# Mutating a helical minibinder against an Spx/MgsR family protein

The starting design was a 94-residue minibinder that rested its second and third helices against an Spx/MgsR family RNA polymerase-binding regulatory protein from Cyclobacteriaceae.

Target sequence: MKKLSVFGIKNCNTMKKTFDFLNENNIPYQFIDYKKQAPDVALLEKFLEKVSLESLINKKGTTYKKLNEEDKQKMESENSALNMLSSNSSMIKRPIIEFPNGDLVLGFEPEKILSKVV

Starting design: SFEELLEKAREEIIEFREKQEKKVKKLLRKAKGKGSLEAAKKIIRKMYRRILQLFFRFMRENSNEKLQEELRKIFRREVAKLFKAVEKEEKKLQ

Computed backbone of the complex, before any changes:
Amino acid sequence: MKKLSVFGIKNCNTMKKTFDFLNENNIPYQFIDYKKQAPDVALLEKFLEKVSLESLINKKGTTYKKLNEEDKQKMESENSALNMLSSNSSMIKRPIIEFPNGDLVLGFEPEKILSKVV
Amino acid sequence: SFEELLEKAREEIIEFREKQEKKVKKLLRKAKGKGSLEAAKKIIRKMYRRILQLFFRFMRENSNEKLQEELRKIFRREVAKLFKAVEKEEKKLQ
Repeated sequence: MKKLSVFGIKNCNTMKKTFDFLNENNIPYQFIDYKKQAPDVALLEKFLEKVSLESLINKKGTTYKKLNEEDKQKMESENSALNMLSSNSSMIKRPIIEFPNGDLVLGFEPEKILSKVV
Repeated sequence: SFEELLEKAREEIIEFREKQEKKVKKLLRKAKGKGSLEAAKKIIRKMYRRILQLFFRFMRENSNEKLQEELRKIFRREVAKLFKAVEKEEKKLQ
């Protein structure tokens, strides 16, 4: 059975919930840790084929909140946002779950994950 | 025969999905009466878990790669039907 790809940062409560959920349901996955394998712009562009820029951005963390107004404005434009996200992986939504068919689920959405596993 | 095995499997998967759909609709309507969105979410998770367990059973029991590929197509179609039906019922709870 082909594995899911789970992208994110390891030491996060939402990621723990995601791993526990996948393990509980015997869903095979590989974890891609942003801290060990920093997302490049090409990966982020692939995600944007499926999701909006706004949905990709984690605005709730301290990294985003500490941005000055100029940098927050740069986050509104795809080209400048992708460079900033690639350099600041904590501002990327987590988890991002990529299914073998290329579909994405953003965040911990158990019902959506289960519906896409087969 | 390959075709006989596939047709028997298709009938079993469809019947299981129809049973789960009926069961879940009843349970979701009961949960709506009590106003519990968390109970509804647990019911839906349990339903998908049962479908997934059936899928893994079919993959373990059928090692033929061509048969597995056809079974995946059937499961994807039936799970999509189930998701659509459940999503419609879930919206009624909001």

The binder's Tyr48, Leu52, Phe55 and Phe56, on helix 2, covered a largely hydrophobic patch that included the target's Met1, Ile27, Leu114, Val117 and Val118. From helix 3, Phe75, Arg76, Val79 and Phe83 lay along the end of the target chain.

All structures and binding outcomes here were predicted computationally, not measured. Each trial mutated the binder and was compared with the reference, the best design up to that point.

## Trial 1: p.Glu11Lys

The binder's Glu11, on helix 1, had no stable contact with the target. Reversing its charge was predicted to be neutral. Lysine made no lasting contact either, probably because the position lay too far from the interface.

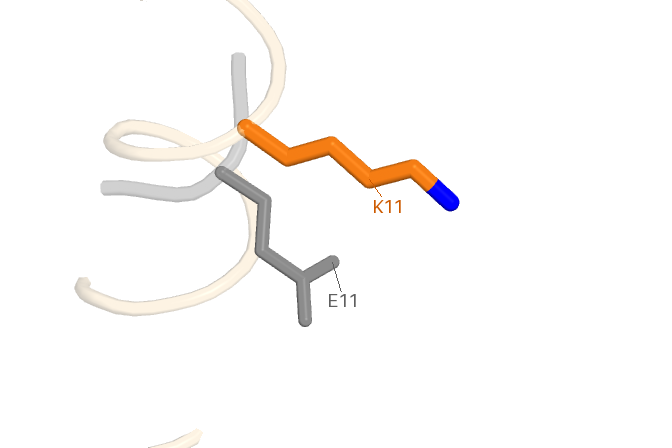
Close-up of p.Glu11Lys, with the old side chain gray and the new one orange; target residues, blue in these views, are too distant to appear. Here and below, any dashes link polar atoms that lie close in one sampled model; some don't hold up in repeat predictions, and the text doesn't count them.

## Trial 2: p.Arg76His

Arg76, on helix 3, lay against the target's last residue, Val118, and hydrogen-bonded to its backbone. With histidine there, the design performed about as well in silico, and the reference stayed. The shorter side chain lost the hydrogen bond and only grazed Val118, suggesting that this bond was dispensable in the starting design.

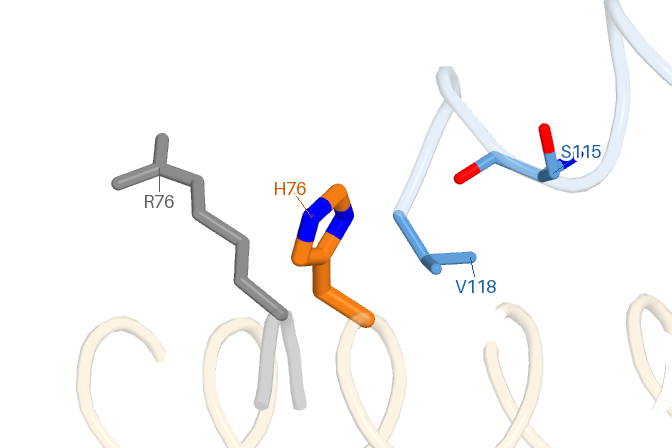
p.Arg76His beside the target's Ser115 and Val118.

## Trial 3: p.Phe75Trp

The neighboring Phe75 also leaned on the target's Val118. Enlarging it to tryptophan was predicted to be deleterious. The variant could not be placed reliably on the target, perhaps because the larger ring did not fit the available space.

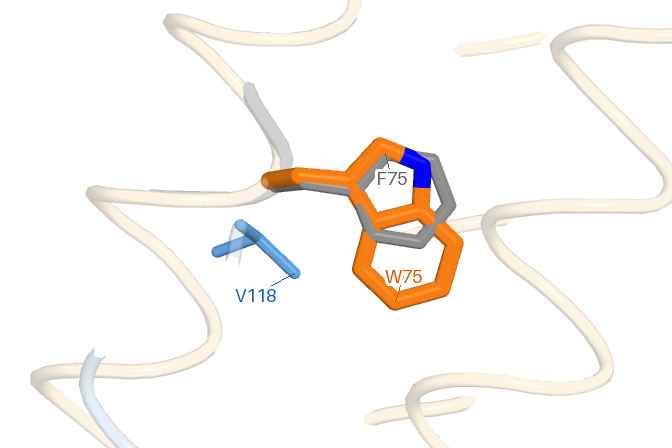
p.Phe75Trp overlaid on the earlier design's pose, with the target's Val118.

## Trial 4: p.Glu3Arg

Glu3, near the start of helix 1, did not engage the target. Arginine made no appreciable difference in silico and was not kept. It found no partner, which likely left this charge reversal with little influence.

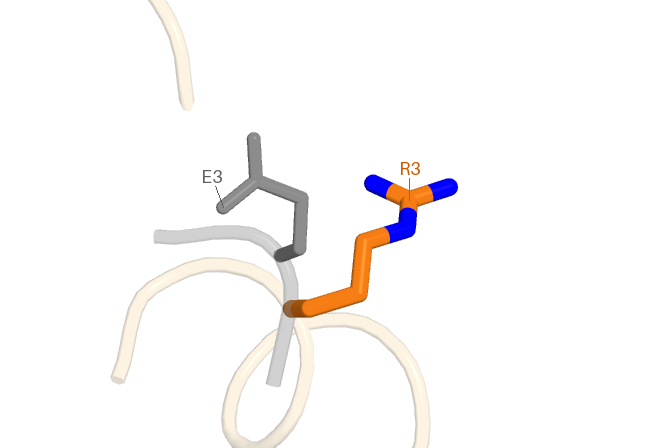
p.Glu3Arg, with no target residue close enough to draw.

## Trial 5: p.Arg72Glu

Arg72, on helix 3, just brushed the target's Met1. The glutamate variant underperformed in silico, and its binding mode was uncertain. So faint a contact hardly explains the loss, though a negative charge may be unwelcome near the target's C-terminal carboxylate.

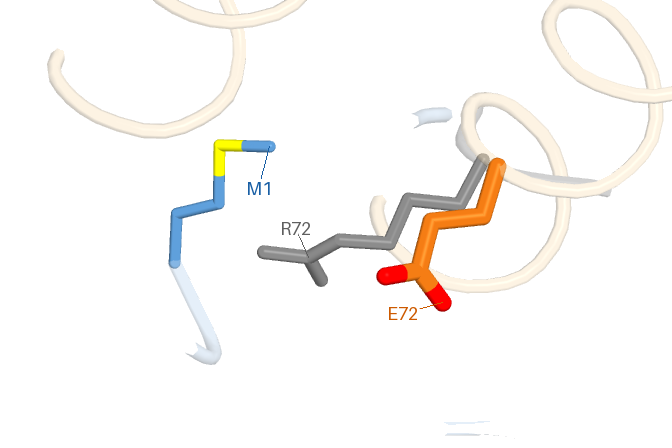
p.Arg72Glu overlaid on the earlier design's pose, with the target's Met1.

## Trial 6: p.Phe55Leu

On helix 2, Phe55 touched both ends of the target chain, Met1 and Val118. Leucine was predicted to be deleterious. No dependable pose emerged, hinting that a smaller hydrophobic side chain could not replace the ring's broad surface.

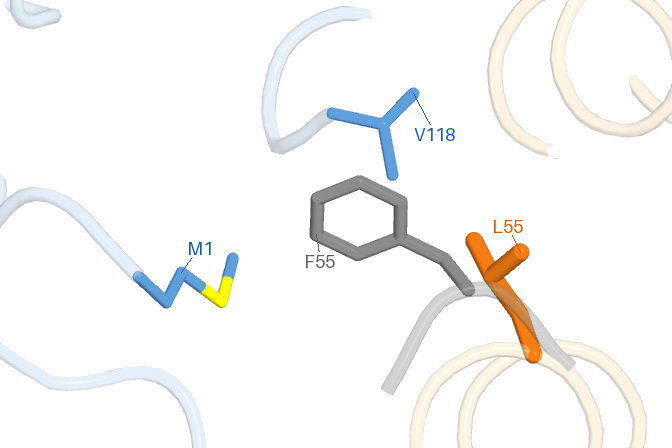
p.Phe55Leu with the target's Met1 and Val118.

## Trial 7: p.Arg49Trp

Arg49, also on helix 2, donated a hydrogen bond to the target's Asn25. Tryptophan underperformed in silico, leaving the binder's placement in doubt. A rigid, bulky ring was plausibly a poor substitute for a flexible, charged side chain at this polar edge.

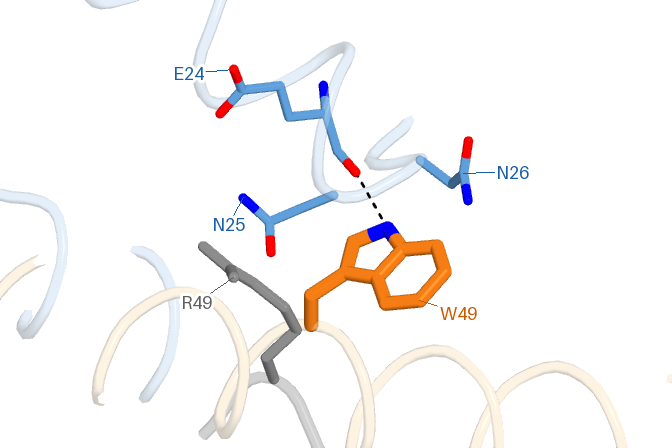
p.Arg49Trp near the target's Glu24, Asn25 and Asn26.

## Trial 8: p.Tyr48Phe

The binder's Tyr48 rested against the target's Leu114 and Ser115. Removing its hydroxyl was predicted to be neutral, so tyrosine stayed. Phenylalanine kept the same partners, implying that the hydroxyl contributed little.

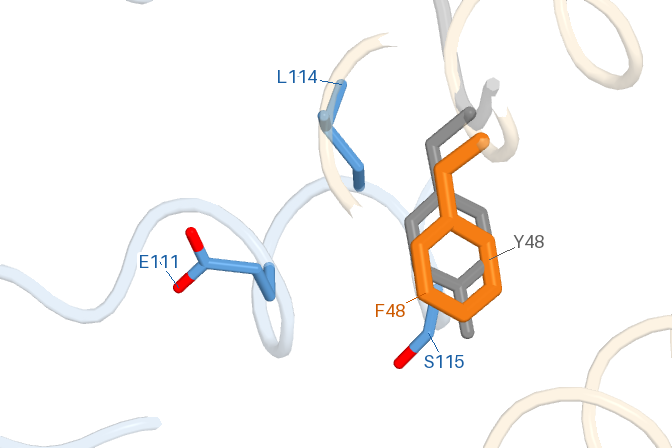
p.Tyr48Phe with the target's Glu111, Leu114 and Ser115.

## Trial 9: p.Glu90Gln

Glu90, late in helix 3, had no persistent contact with the target. The glutamine variant outperformed the reference by a wide margin in silico and replaced it.

Gln90 did not settle against the target either, but contacts changed along helix 2. The binder's Ile51 gained the target's Leu114, and Phe55 gained Val117. Phe56 traded the target's Asn26 for Ile27, which Leu52 released. Removing a negative charge may have eased repulsion from the target's acidic residues and allowed better hydrophobic packing, although no direct contact at position 90 explains the gain.

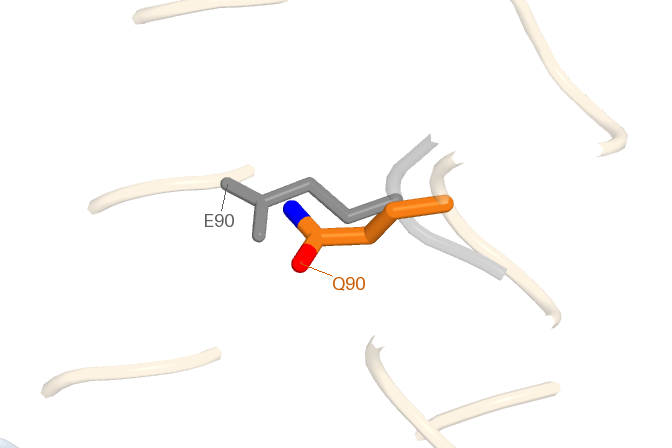
p.Glu90Gln, with the old binder laid onto the new pose and no target residue near enough to draw.

## Trial 10: p.Phe55Met

In the new reference, Phe55 sat against the target's Val117 and Val118. Methionine was predicted to be strongly deleterious and gave no trustworthy pose. Together with the leucine result, this suggested that the site needed the size and flat shape of the ring as well as its hydrophobicity.

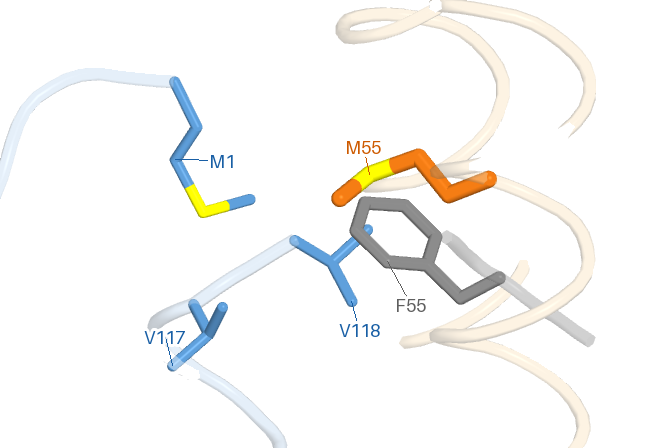
p.Phe55Met with the target's Met1, Val117 and Val118.

## Trial 11: p.Tyr48Ser

Tyr48 now spanned the target's Phe21, Pro110, Glu111 and Leu114. Cutting it back to serine made the design underperform in silico.

Ser48 retained Pro110 and Glu111 but lost Phe21 and Leu114, and the binder shifted. Its Arg45 reached the target's Pro110 and hydrogen-bonded to the backbone of Phe108, while Leu52 left Asn25 and Val117 for Phe21. These new contacts apparently could not make up for the missing nonpolar bulk.

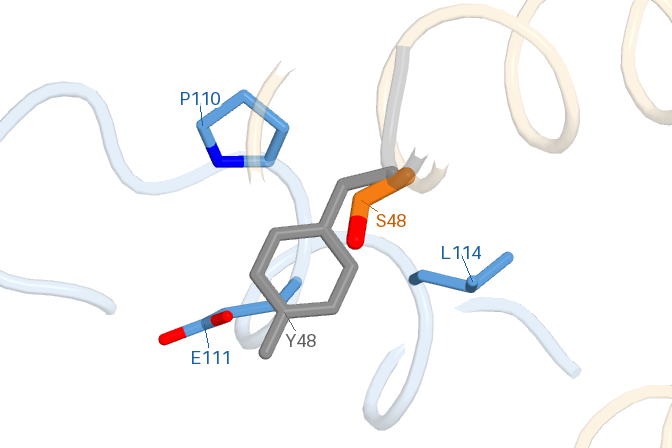
p.Tyr48Ser, with the old binder laid onto the new pose, beside the target's Pro110, Glu111 and Leu114.

## Trial 12: p.Glu87Arg

Glu87, one helical turn before Gln90, formed no steady interaction with the target. Arginine was predicted to be beneficial and joined Gln90 in the reference. Arg87 made a salt bridge with the target's Glu111, so the mutation probably turned an unfavorable pairing of like charges into an attraction.

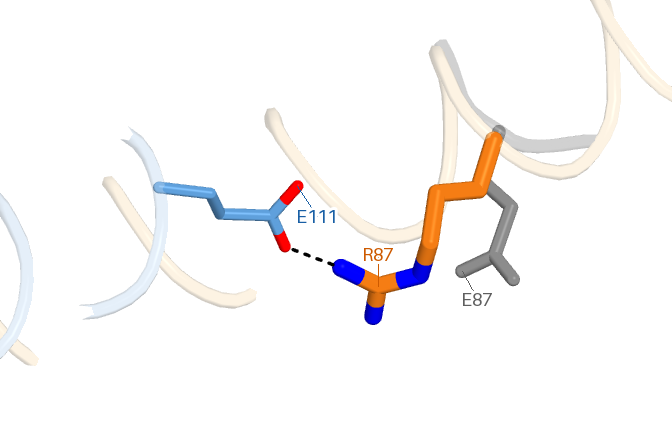
p.Glu87Arg with the target's Glu111.

## Trial 13: p.Arg72Gln

By this stage, Arg72 hydrogen-bonded to the backbone of the target's Val117 and lay against Val118. Glutamine underperformed in silico. It lost the hydrogen bond and only skimmed Val118, although the binder's Arg45 gained a salt bridge with the target's Glu24. Since glutamate had also fared worse here, arginine's reach and positive charge both seemed suited to the target's C-terminus.

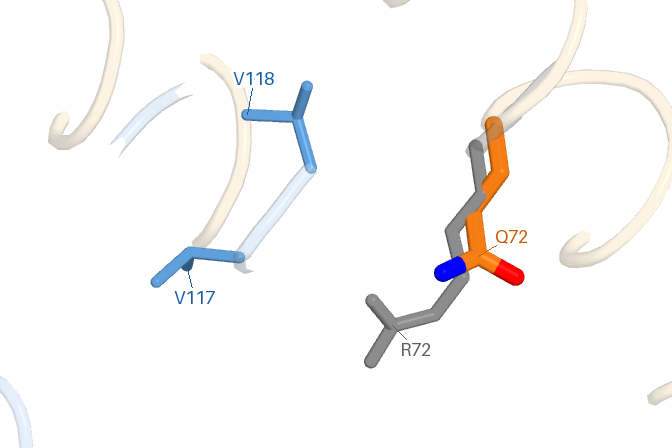
p.Arg72Gln with the target's Val117 and Val118.

## Trial 14: p.Val79Leu

Val79, on helix 3, made only glancing contact with the target's Leu114. The change to leucine was predicted to be deleterious. Leu79 pressed against the target's Val118, and the salt bridge from Arg45 to Glu24 appeared again. These added contacts do not explain the decline, though the longer side chain may have crowded the interface.

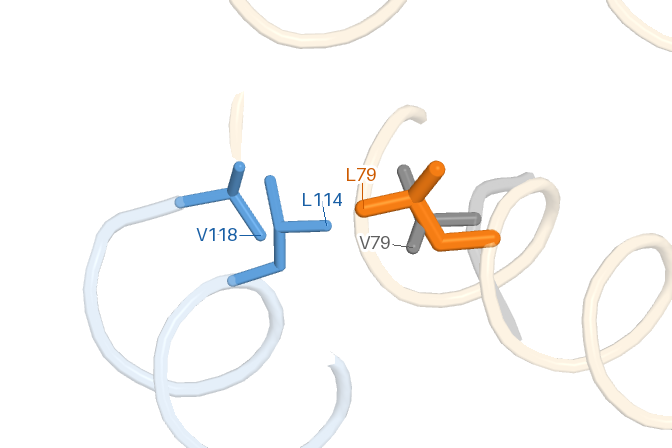
p.Val79Leu with the target's Leu114 and Val118.

## Trial 15: p.Tyr48Leu

Tyr48 still covered the target's Phe21, Pro110, Glu111 and Leu114. Leucine was predicted to be neutral and was not carried forward.

Leu48 preserved all those contacts. The binder's Ile44 also reached the target's Glu111, while Arg45 met Phe21 and paired with Glu24. With phenylalanine and leucine tolerated and serine disfavored, position 48 appeared to need hydrophobic bulk, whether aromatic or not.

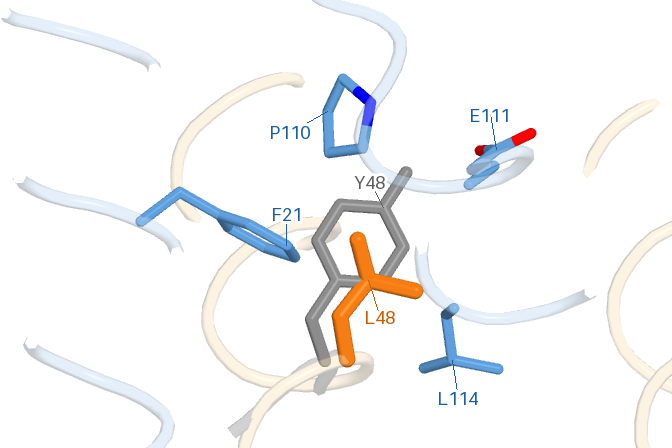
p.Tyr48Leu with the target's Phe21, Pro110, Glu111 and Leu114.

## Trial 16: p.Lys23Arg

Lys23, on helix 1, had no regular partner on the target. The arginine variant matched the reference in silico without displacing it. It kept the charge and stayed clear of the target, which probably explains the indifference.

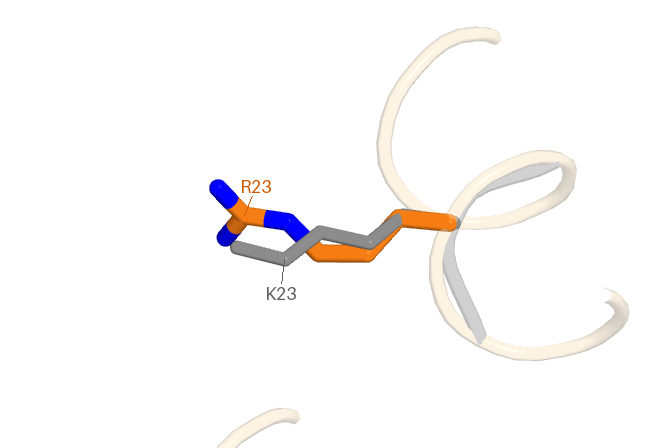
p.Lys23Arg, with no target residue in drawing range.

## The best design

The best design carried p.Glu87Arg and p.Glu90Gln. It far outperformed the starting design in silico, and its interface was predicted with confidence.

Final design: SFEELLEKAREEIIEFREKQEKKVKKLLRKAKGKGSLEAAKKIIRKMYRRILQLFFRFMRENSNEKLQEELRKIFRREVAKLFKAVRKEQKKLQ

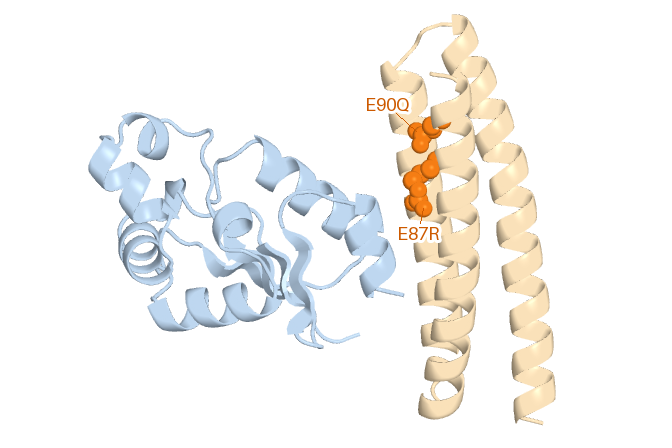
The whole final complex, with the target pale blue, the binder pale orange and the side chains that differ from the start as orange spheres.

## What this target wants from a binder

The predictions favored a hydrophobic face on helix 2, with the binder's Tyr48, Ile51, Leu52, Phe55 and Phe56 covering the target's Phe21, Ile27, Leu114, Val117 and Val118. Position 48 needed a sizable hydrophobic side chain, whereas position 55 preferred phenylalanine to both alternatives tried. Ile51, Leu52 and Phe56 were never varied, nor was Phe83, which met the target's Glu111 and Leu114 from helix 3.

Around that core, the predictions favored arginine at binder position 72 for the target's C-terminal backbone, arginine at 87 for its Glu111, and neutral glutamine at 90. Arg76 also bonded to the target's backbone, but was replaceable by histidine in the starting design.

They argued against glutamate at 72, 87 or 90, serine at 48, tryptophan at 49 or 75, and enlarging Val79 to leucine. The surface mutations tried on helix 1 offered no predicted gain.